The target was a DUF6985 domain-containing protein from Bacilli.

Target sequence: MKKSRSETIRIEDFEMDGDLLEGEILLDEWNAFFNCESSICLSILLEEDTILEELLPEHLNGYNYILHNQTKMLHAILNELLKQYPKMQLQYGYDEEEKKEYMPDVSHIRNFSSLLSPLTMYILDVSKDGSPYFGCIFSCKWDDEHAFGAMLYKDRVVEIGGADTAFLSWIAQNDLDKCIQYENTNQKGWDEK

Starting binder sequence: MTEEELKEFFEENKDDLYRLAARLRRRYNITSVSLSSSDDDYPLRVGINSDGKPSSVIIHMLPDSLEVEFDSDESRKVGKLFVLYIKLLYRLRR

A model of the two together, with the target as the first chain:
Amino acid sequence: MKKSRSETIRIEDFEMDGDLLEGEILLDEWNAFFNCESSICLSILLEEDTILEELLPEHLNGYNYILHNQTKMLHAILNELLKQYPKMQLQYGYDEEEKKEYMPDVSHIRNFSSLLSPLTMYILDVSKDGSPYFGCIFSCKWDDEHAFGAMLYKDRVVEIGGADTAFLSWIAQNDLDKCIQYENTNQKGWDEK
Amino acid sequence: MTEEELKEFFEENKDDLYRLAARLRRRYNITSVSLSSSDDDYPLRVGINSDGKPSSVIIHMLPDSLEVEFDSDESRKVGKLFVLYIKLLYRLRR
């Protein structure tokens, strides 16, 4: 099956900064959700001592996945946030006036559109089956120091937390290792009988 | 950013940098963390024990740049994580 693309990124669209490629990504579906019209930062994490003349296949796979699965990714993040949000409200401990302003009750993911703003997308240096892990950072009304971050593989949320959750590659590596162990355990279970 | 903006950034965010170091400690065996200031440079120095060998990275926060000195692959990787976090903190200042 062939897939037609309307736009292709190239390494020249990025600025090299140490072990990072820094660029932008325009997410029209996220913009519609948050009522904004701007690109967000896109940072591609490189392995140490990497010298690139072209983007790697996993970089292109990641960029294209994000572009074509924007709503799936956003809904996955927001549904996980919705699930954890009441516990987070208790942890932040705002009084009743502050809560109404900074961390009001939320009953549907749509309600987050006024509480979050997307800032940065990361394509991480950990991949599974040619597809990289992603990190997403949002500014949020309830925590201007630590923001809100999510780690994803495709449209599956691995972890949410503060902004550092979005770029700590060991979170992605641990998830990958668990996937490998699950596969080995299922195989080993059969063999041990 | 200006020298005054960098000084303000340093004073407002140094605890967050120590907090990231604490979160990384188990994974990377961080043995020391220090922040200092000298004129217009705010170096963050991170010491690491990698398989029994000491290693270090220095991240220089300067008005016009973010410069990294490392002496191993492990310290370079740790430095990259701090660079990402510092750049994020810059963006959050608006």

All structures and effects on binding were computational predictions, not measurements.

## Candidate 1: Arg27 to histidine

Histidine in place of Arg27, in the binder's first helix, was predicted to be beneficial. Both side chains rested against target Trp170. Arginine's hydrogen bond to target Asn174 was lost, but binder Arg23 now also reached Trp170, so the compact ring may have fitted this surface better. This candidate became the template, the best design so far and the basis for further mutation.

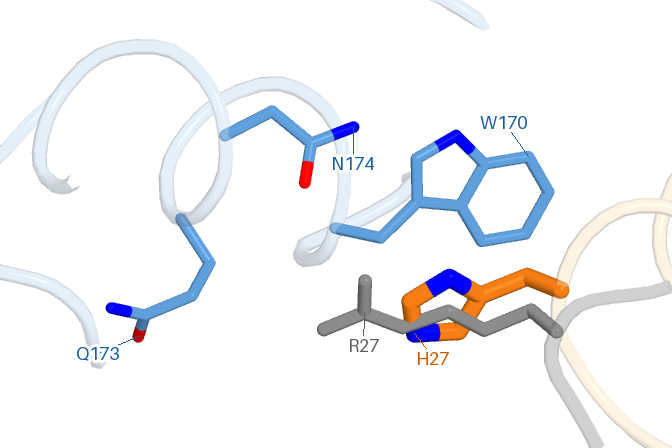
Histidine (orange) in place of binder Arg27 (gray), with target Trp170, Gln173 and Asn174 in blue. Only one of the repeated predictions is pictured each time, with dashes for its possible hydrogen bonds; a bond that most other predictions lack is treated as absent in the text.

## Candidate 2: Asp16 to tyrosine

Tyrosine in place of Asp16, also in the first helix, was predicted to be neutral. The aspartate had sat near the like charge of target Glu145, whereas tyrosine lay against Glu145 and its neighbor His146. Any gain may have been offset as binder Arg23 lost contact with target Trp170. The template kept Asp16.

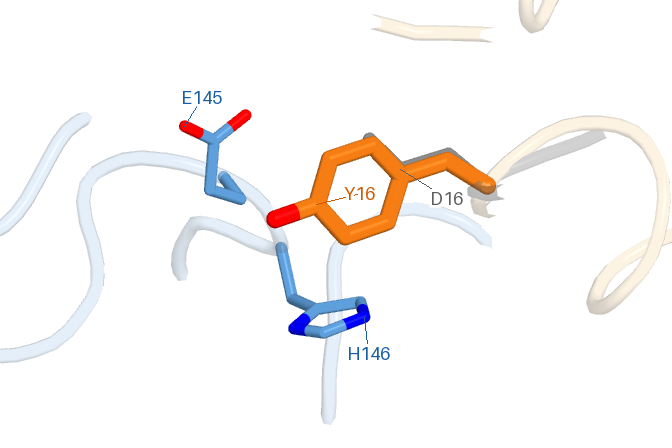
Tyrosine in place of binder Asp16, with target Glu145 and His146.

## Candidate 3: Lys80 to arginine

In the second helix, arginine in place of Lys80 was predicted to be strongly beneficial. Like lysine, it touched target Leu20, paired with Asp125 and hydrogen-bonded to the Leu46 backbone. It exchanged a salt bridge to target Glu48 for one to Asp19, bonded to the Asp19 backbone, and settled against Asp19 and Leu45. Its branched tip probably helped by linking two stretches of target backbone. The mutation joined His27 in the template.

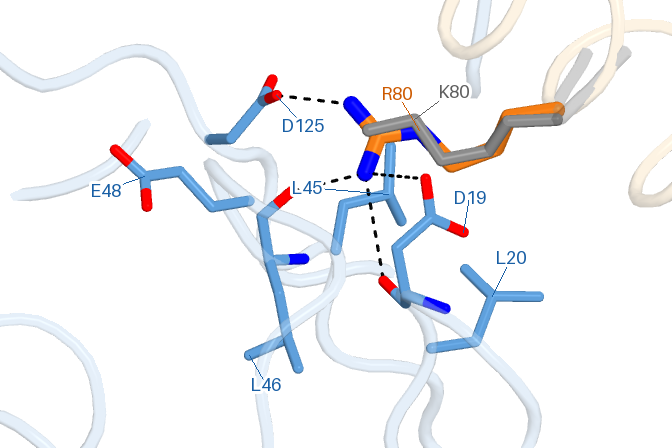
Arginine in place of binder Lys80, with target Asp19, Leu20, Leu45, Leu46, Glu48 and Asp125.

## Candidate 4: Leu92 to histidine

A deleterious effect was predicted for histidine in place of Leu92, late in the second helix. Leucine had touched target Leu119 and Ala147; histidine kept only Leu119, and binder Leu88 lost contact with target Ala163. A polar ring probably suited this nonpolar patch less well, and Leu92 stayed.

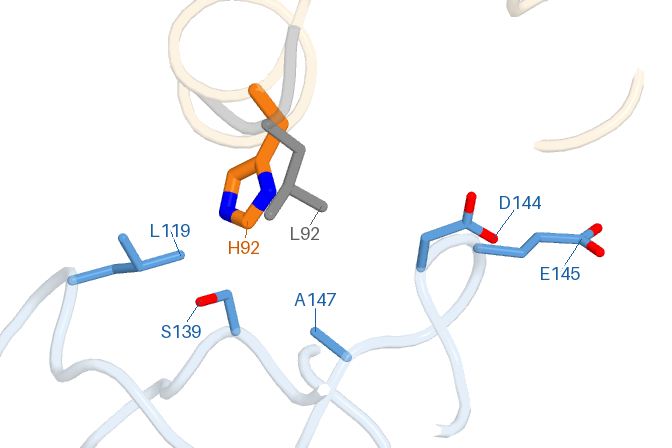
Histidine in place of binder Leu92, with target Leu119 and Ala147.

## Candidate 5: Asp16 to serine

Serine in place of Asp16 was predicted to be deleterious. The aspartate had only grazed target His146, while serine hydrogen-bonded to Glu145. Losses elsewhere may have outweighed this: binder Arg80 gave up its bond to the target Asp19 backbone, and binder Lys87 its salt bridge to target Glu22. The mutation was dropped.

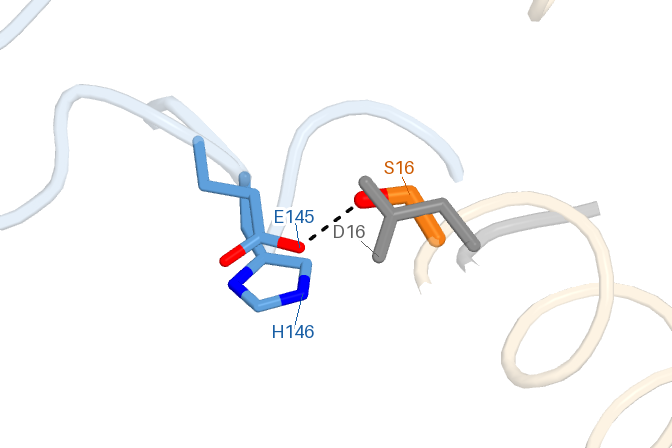
Serine in place of binder Asp16, with target Glu145 and His146.

## Candidate 6: Arg80 to glutamine

For glutamine in place of Arg80, the prediction was neutral. The amide kept the backbone bonds to target Asp19 and Leu46 and the surrounding packing, but could form no salt bridges. This suggested that hydrogen bonding and fit mattered more here than charge, although binder Lys77 may have compensated by engaging target Asp125 and Ser169. The template retained arginine.

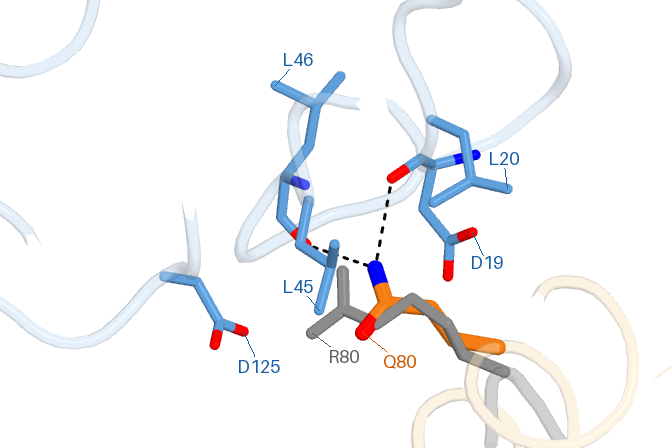
Glutamine in place of binder Arg80, with target Asp19, Leu46 and Asp125.

## Candidate 7: His27 to glutamine

Glutamine in place of His27 was predicted to be strongly deleterious. It still lay against target Trp170, so local contacts did not explain the decline. Farther away, binder Phe70 parted from target Asp49, and binder Arg76 lost its bond to the target Glu47 backbone while gaining a salt bridge to Asp49. His27 was kept.

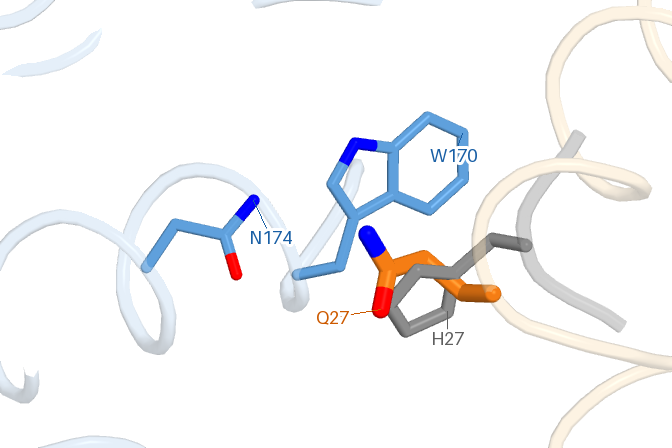
Glutamine in place of binder His27, with target Trp170 and Asn174.

## Candidate 8: Arg76 to histidine

Histidine in place of Arg76, in the second helix, had a strongly deleterious predicted effect. Arginine had formed a salt bridge with target Asp19 and a hydrogen bond to the Glu47 backbone. Histidine replaced these with hydrogen bonds to target Asp19 and Glu48. Shorter and mostly uncharged, it probably served this acidic region less well, and it was discarded.

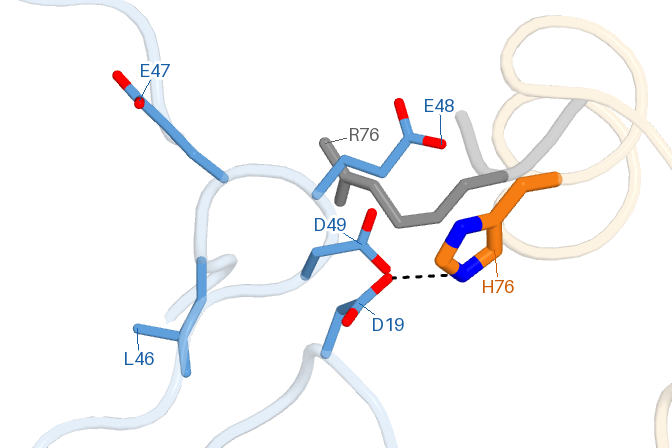
Histidine in place of binder Arg76, with target Asp19, Glu47 and Glu48.

## Candidate 9: Leu88 to tyrosine

Tyrosine in place of Leu88, in the second helix, was predicted to be neutral. It kept leucine's contacts with target Ile137 and Ala163, reached Leu119 and Ala147, and hydrogen-bonded to the Glu145 backbone. The cost of burying a hydroxyl among nonpolar residues may have canceled the extra packing. The template was unchanged.

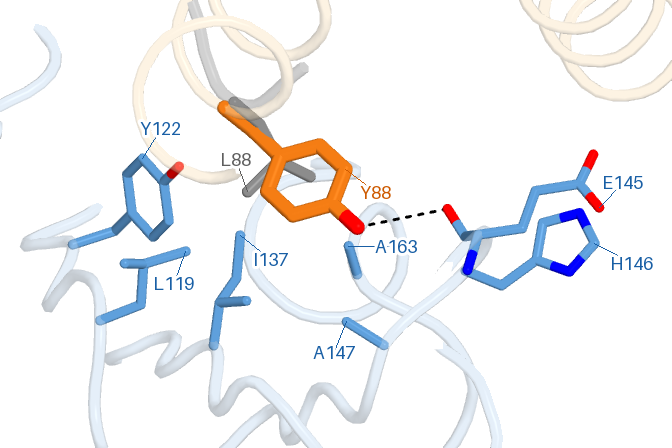
Tyrosine in place of binder Leu88, with target Leu119, Ile137, Glu145, Ala147 and Ala163.

## Candidate 10: His27 to tryptophan

With tryptophan in place of His27, the predicted effect was deleterious. The larger ring system met target Trp170 as histidine had, and no other contacts changed, leaving the result unexplained. Histidine remained in the template.

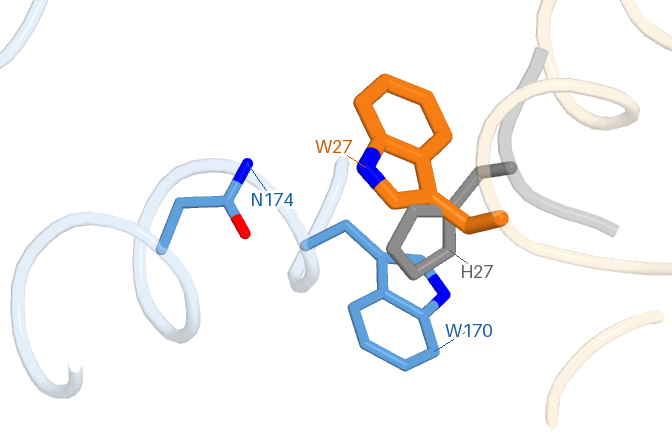
Tryptophan in place of binder His27, with target Trp170 and Asn174.

## Candidate 11: His27 to phenylalanine

Phenylalanine in place of His27 was predicted to be strongly deleterious. It touched target Asn174 as well as Trp170, but binder Arg76 and Arg80 lost their respective backbone bonds to target Glu47 and Asp19. Histidine was retained; being both a small ring and polar may have set it apart from arginine, glutamine, tryptophan and phenylalanine.

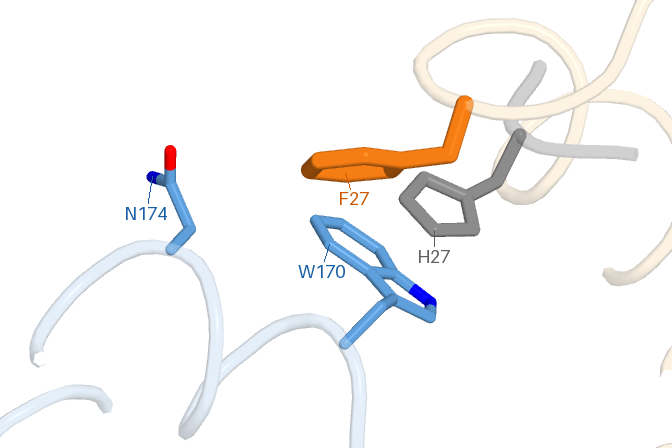
Phenylalanine in place of binder His27, with target Trp170 and Asn174.

## Candidate 12: Arg80 to tyrosine

Tyrosine in place of Arg80 gave a strongly deleterious prediction. The ring lay along target Gly18, Asp19 and Leu20 but made none of arginine's salt bridges or backbone bonds. Since glutamine had been tolerated without a charge, the missing backbone bonds and lost contact with target Leu45 were the likelier causes. Arg80 stayed.

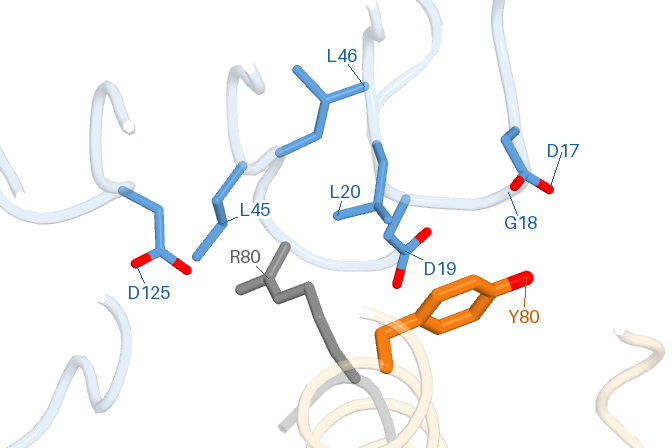
Tyrosine in place of binder Arg80, with target Gly18, Asp19, Leu20, Leu45 and Leu46.

## Candidate 13: Tyr85 to methionine

Methionine in place of Tyr85, in the second helix, was predicted to be neutral. The flexible chain preserved the contact with target Phe167 and added one with Asp164. Nonpolar bulk seemed sufficient here without a ring, but it brought no advantage and was not adopted.

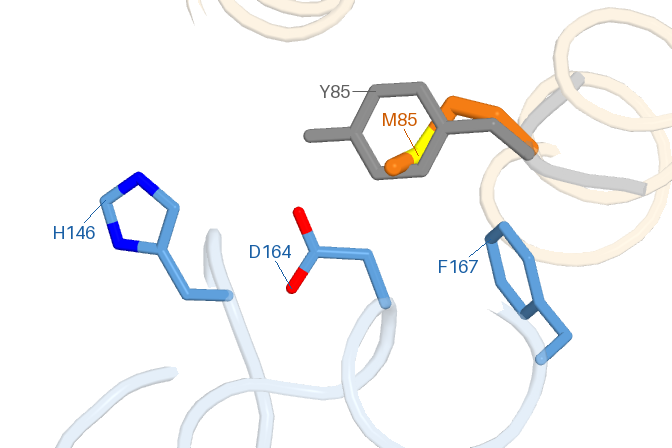
Methionine in place of binder Tyr85, with target Asp164 and Phe167.

## Candidate 14: Arg76 to lysine

Lysine in place of Arg76 was predicted to be strongly deleterious. It stayed against target Glu48 but paired with Asp49 instead of Asp19 and lacked the bond to the Glu47 backbone. Binder Arg80 also lost its bond to the target Asp19 backbone. Positive charge alone apparently could not replace arginine's reach and multiple hydrogen-bond donors, and the template stood.

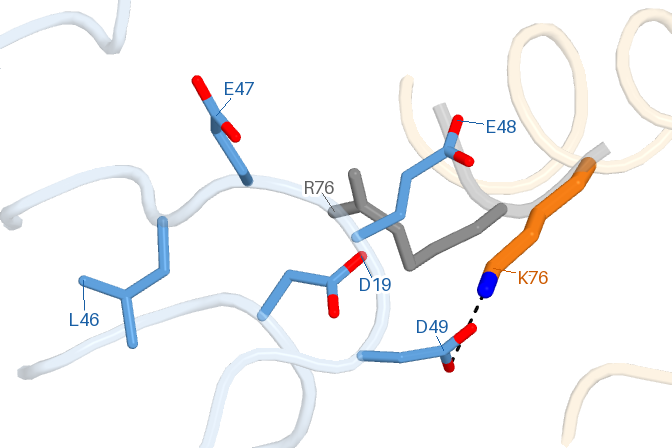
Lysine in place of binder Arg76, with target Asp19, Glu47, Glu48 and Asp49.

## Candidate 15: Leu88 to phenylalanine

Phenylalanine in place of Leu88 was predicted to be beneficial. Like tyrosine, it extended the packing from target Ile137 and Ala163 to Leu119 and Ala147. It probably filled this hydrophobic patch more completely than leucine, with no hydroxyl to strip of water. Phe88 was carried into the template.

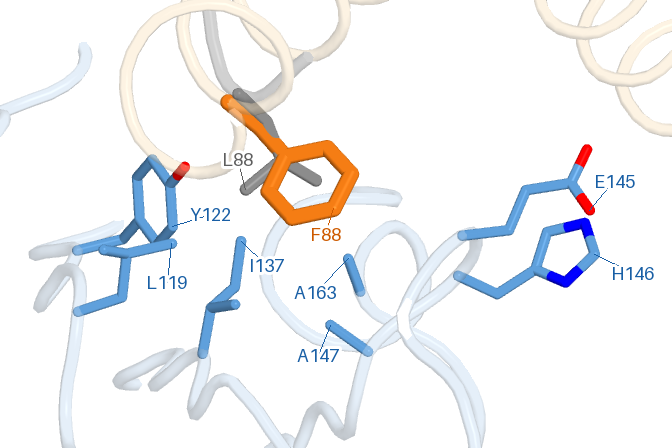
Phenylalanine in place of binder Leu88, with target Leu119, Ile137, Ala147 and Ala163.

## Candidate 16: Leu84 to asparagine

Midway along the second helix, asparagine in place of Leu84 was predicted to be strongly deleterious. Leucine had nestled among target Leu20, Leu45, Tyr122 and Phe167, of which asparagine touched only Phe167. Although similar in size, the polar amide was probably a poor match for this hydrophobic pocket. Leu84 was kept.

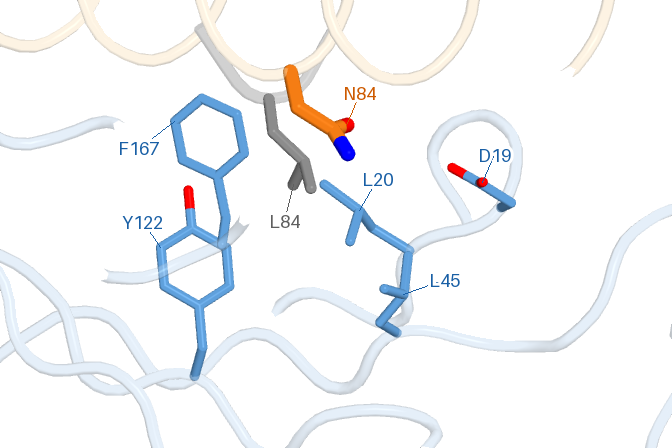
Asparagine in place of binder Leu84, with target Leu20, Leu45, Tyr122 and Phe167.

## Candidate 17: Leu20 to phenylalanine

Phenylalanine in place of the binder's Leu20, in the first helix, was predicted to be neutral. Leucine had merely brushed target Asp164, whereas the ring lay against Asp164, Phe167 and Leu168. Binder Lys87 lost contact with target Leu20, but the contacts did not clearly explain the lack of gain. The mutation was set aside.

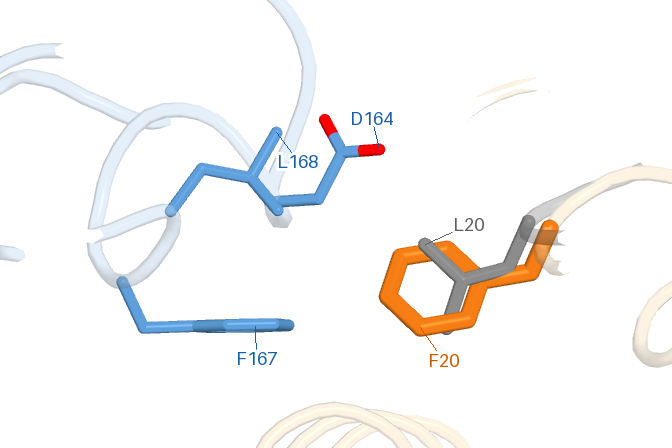
Phenylalanine in place of binder Leu20, with target Asp164, Phe167 and Leu168.

## Candidate 18: Phe70 to arginine

Arginine in place of Phe70, on the binder's fourth strand, had a neutral predicted effect. Packing against target Asp49 gave way to a salt bridge with the same residue, perhaps an even trade because pairing charges costs them hydration. The template kept Phe70.

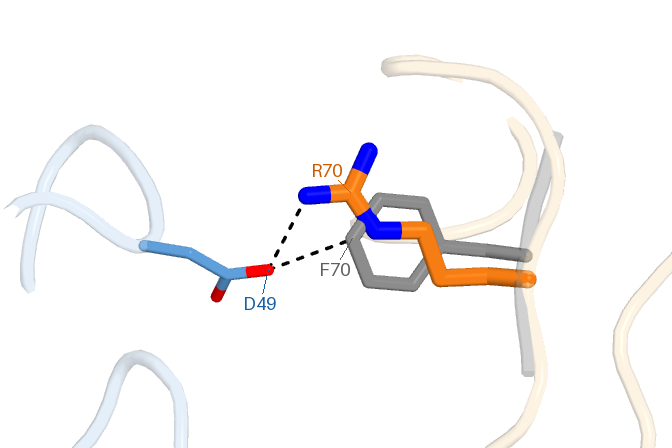
Arginine in place of binder Phe70, with target Asp49.

## What the target asked of a binder

The best design carried histidine in place of Arg27, arginine in place of Lys80 and phenylalanine in place of Leu88. Together these mutations were predicted to be strongly beneficial, and the interface was modeled with confidence.

Final binder sequence: MTEEELKEFFEENKDDLYRLAARLRRHYNITSVSLSSSDDDYPLRVGINSDGKPSSVIIHMLPDSLEVEFDSDESRKVGRLFVLYIKFLYRLRR

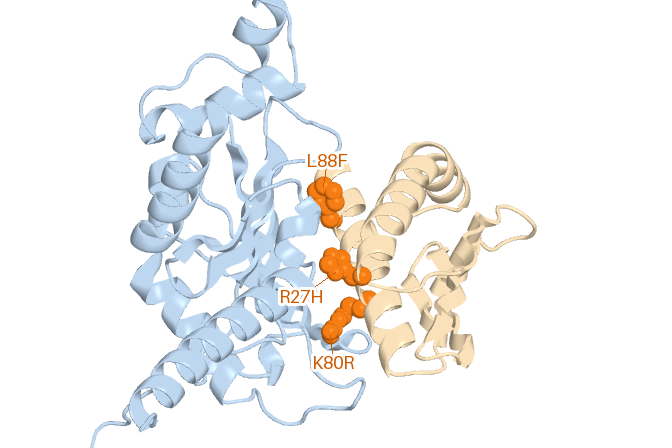
The final complex, with the target pale blue, the binder pale orange and the mutated side chains as orange spheres.

The predictions favored a hydrophobic face on the binder's second helix. Leucine at 84 sat among target Leu20, Leu45, Tyr122 and Phe167, while phenylalanine at 88 covered target Leu119, Ile137, Ala147 and Ala163. Leucine was preferred to histidine at 92.

Beside this face, they favored hydrogen bonds to the target's backbone: arginine at 76, which reached Glu47 while pairing with Asp19, and arginine or glutamine at 80, which linked Asp19 and Leu46. On the first helix, histidine at 27 was the best partner tried for target Trp170.

The predictions argued against polar replacements at 84 and 92, lysine or histidine at 76, lysine or tyrosine at 80, serine at 16, and the alternatives tried at 27. Extra packing at binder positions 16, 20 and 85, or a salt bridge at 70, brought no predicted benefit.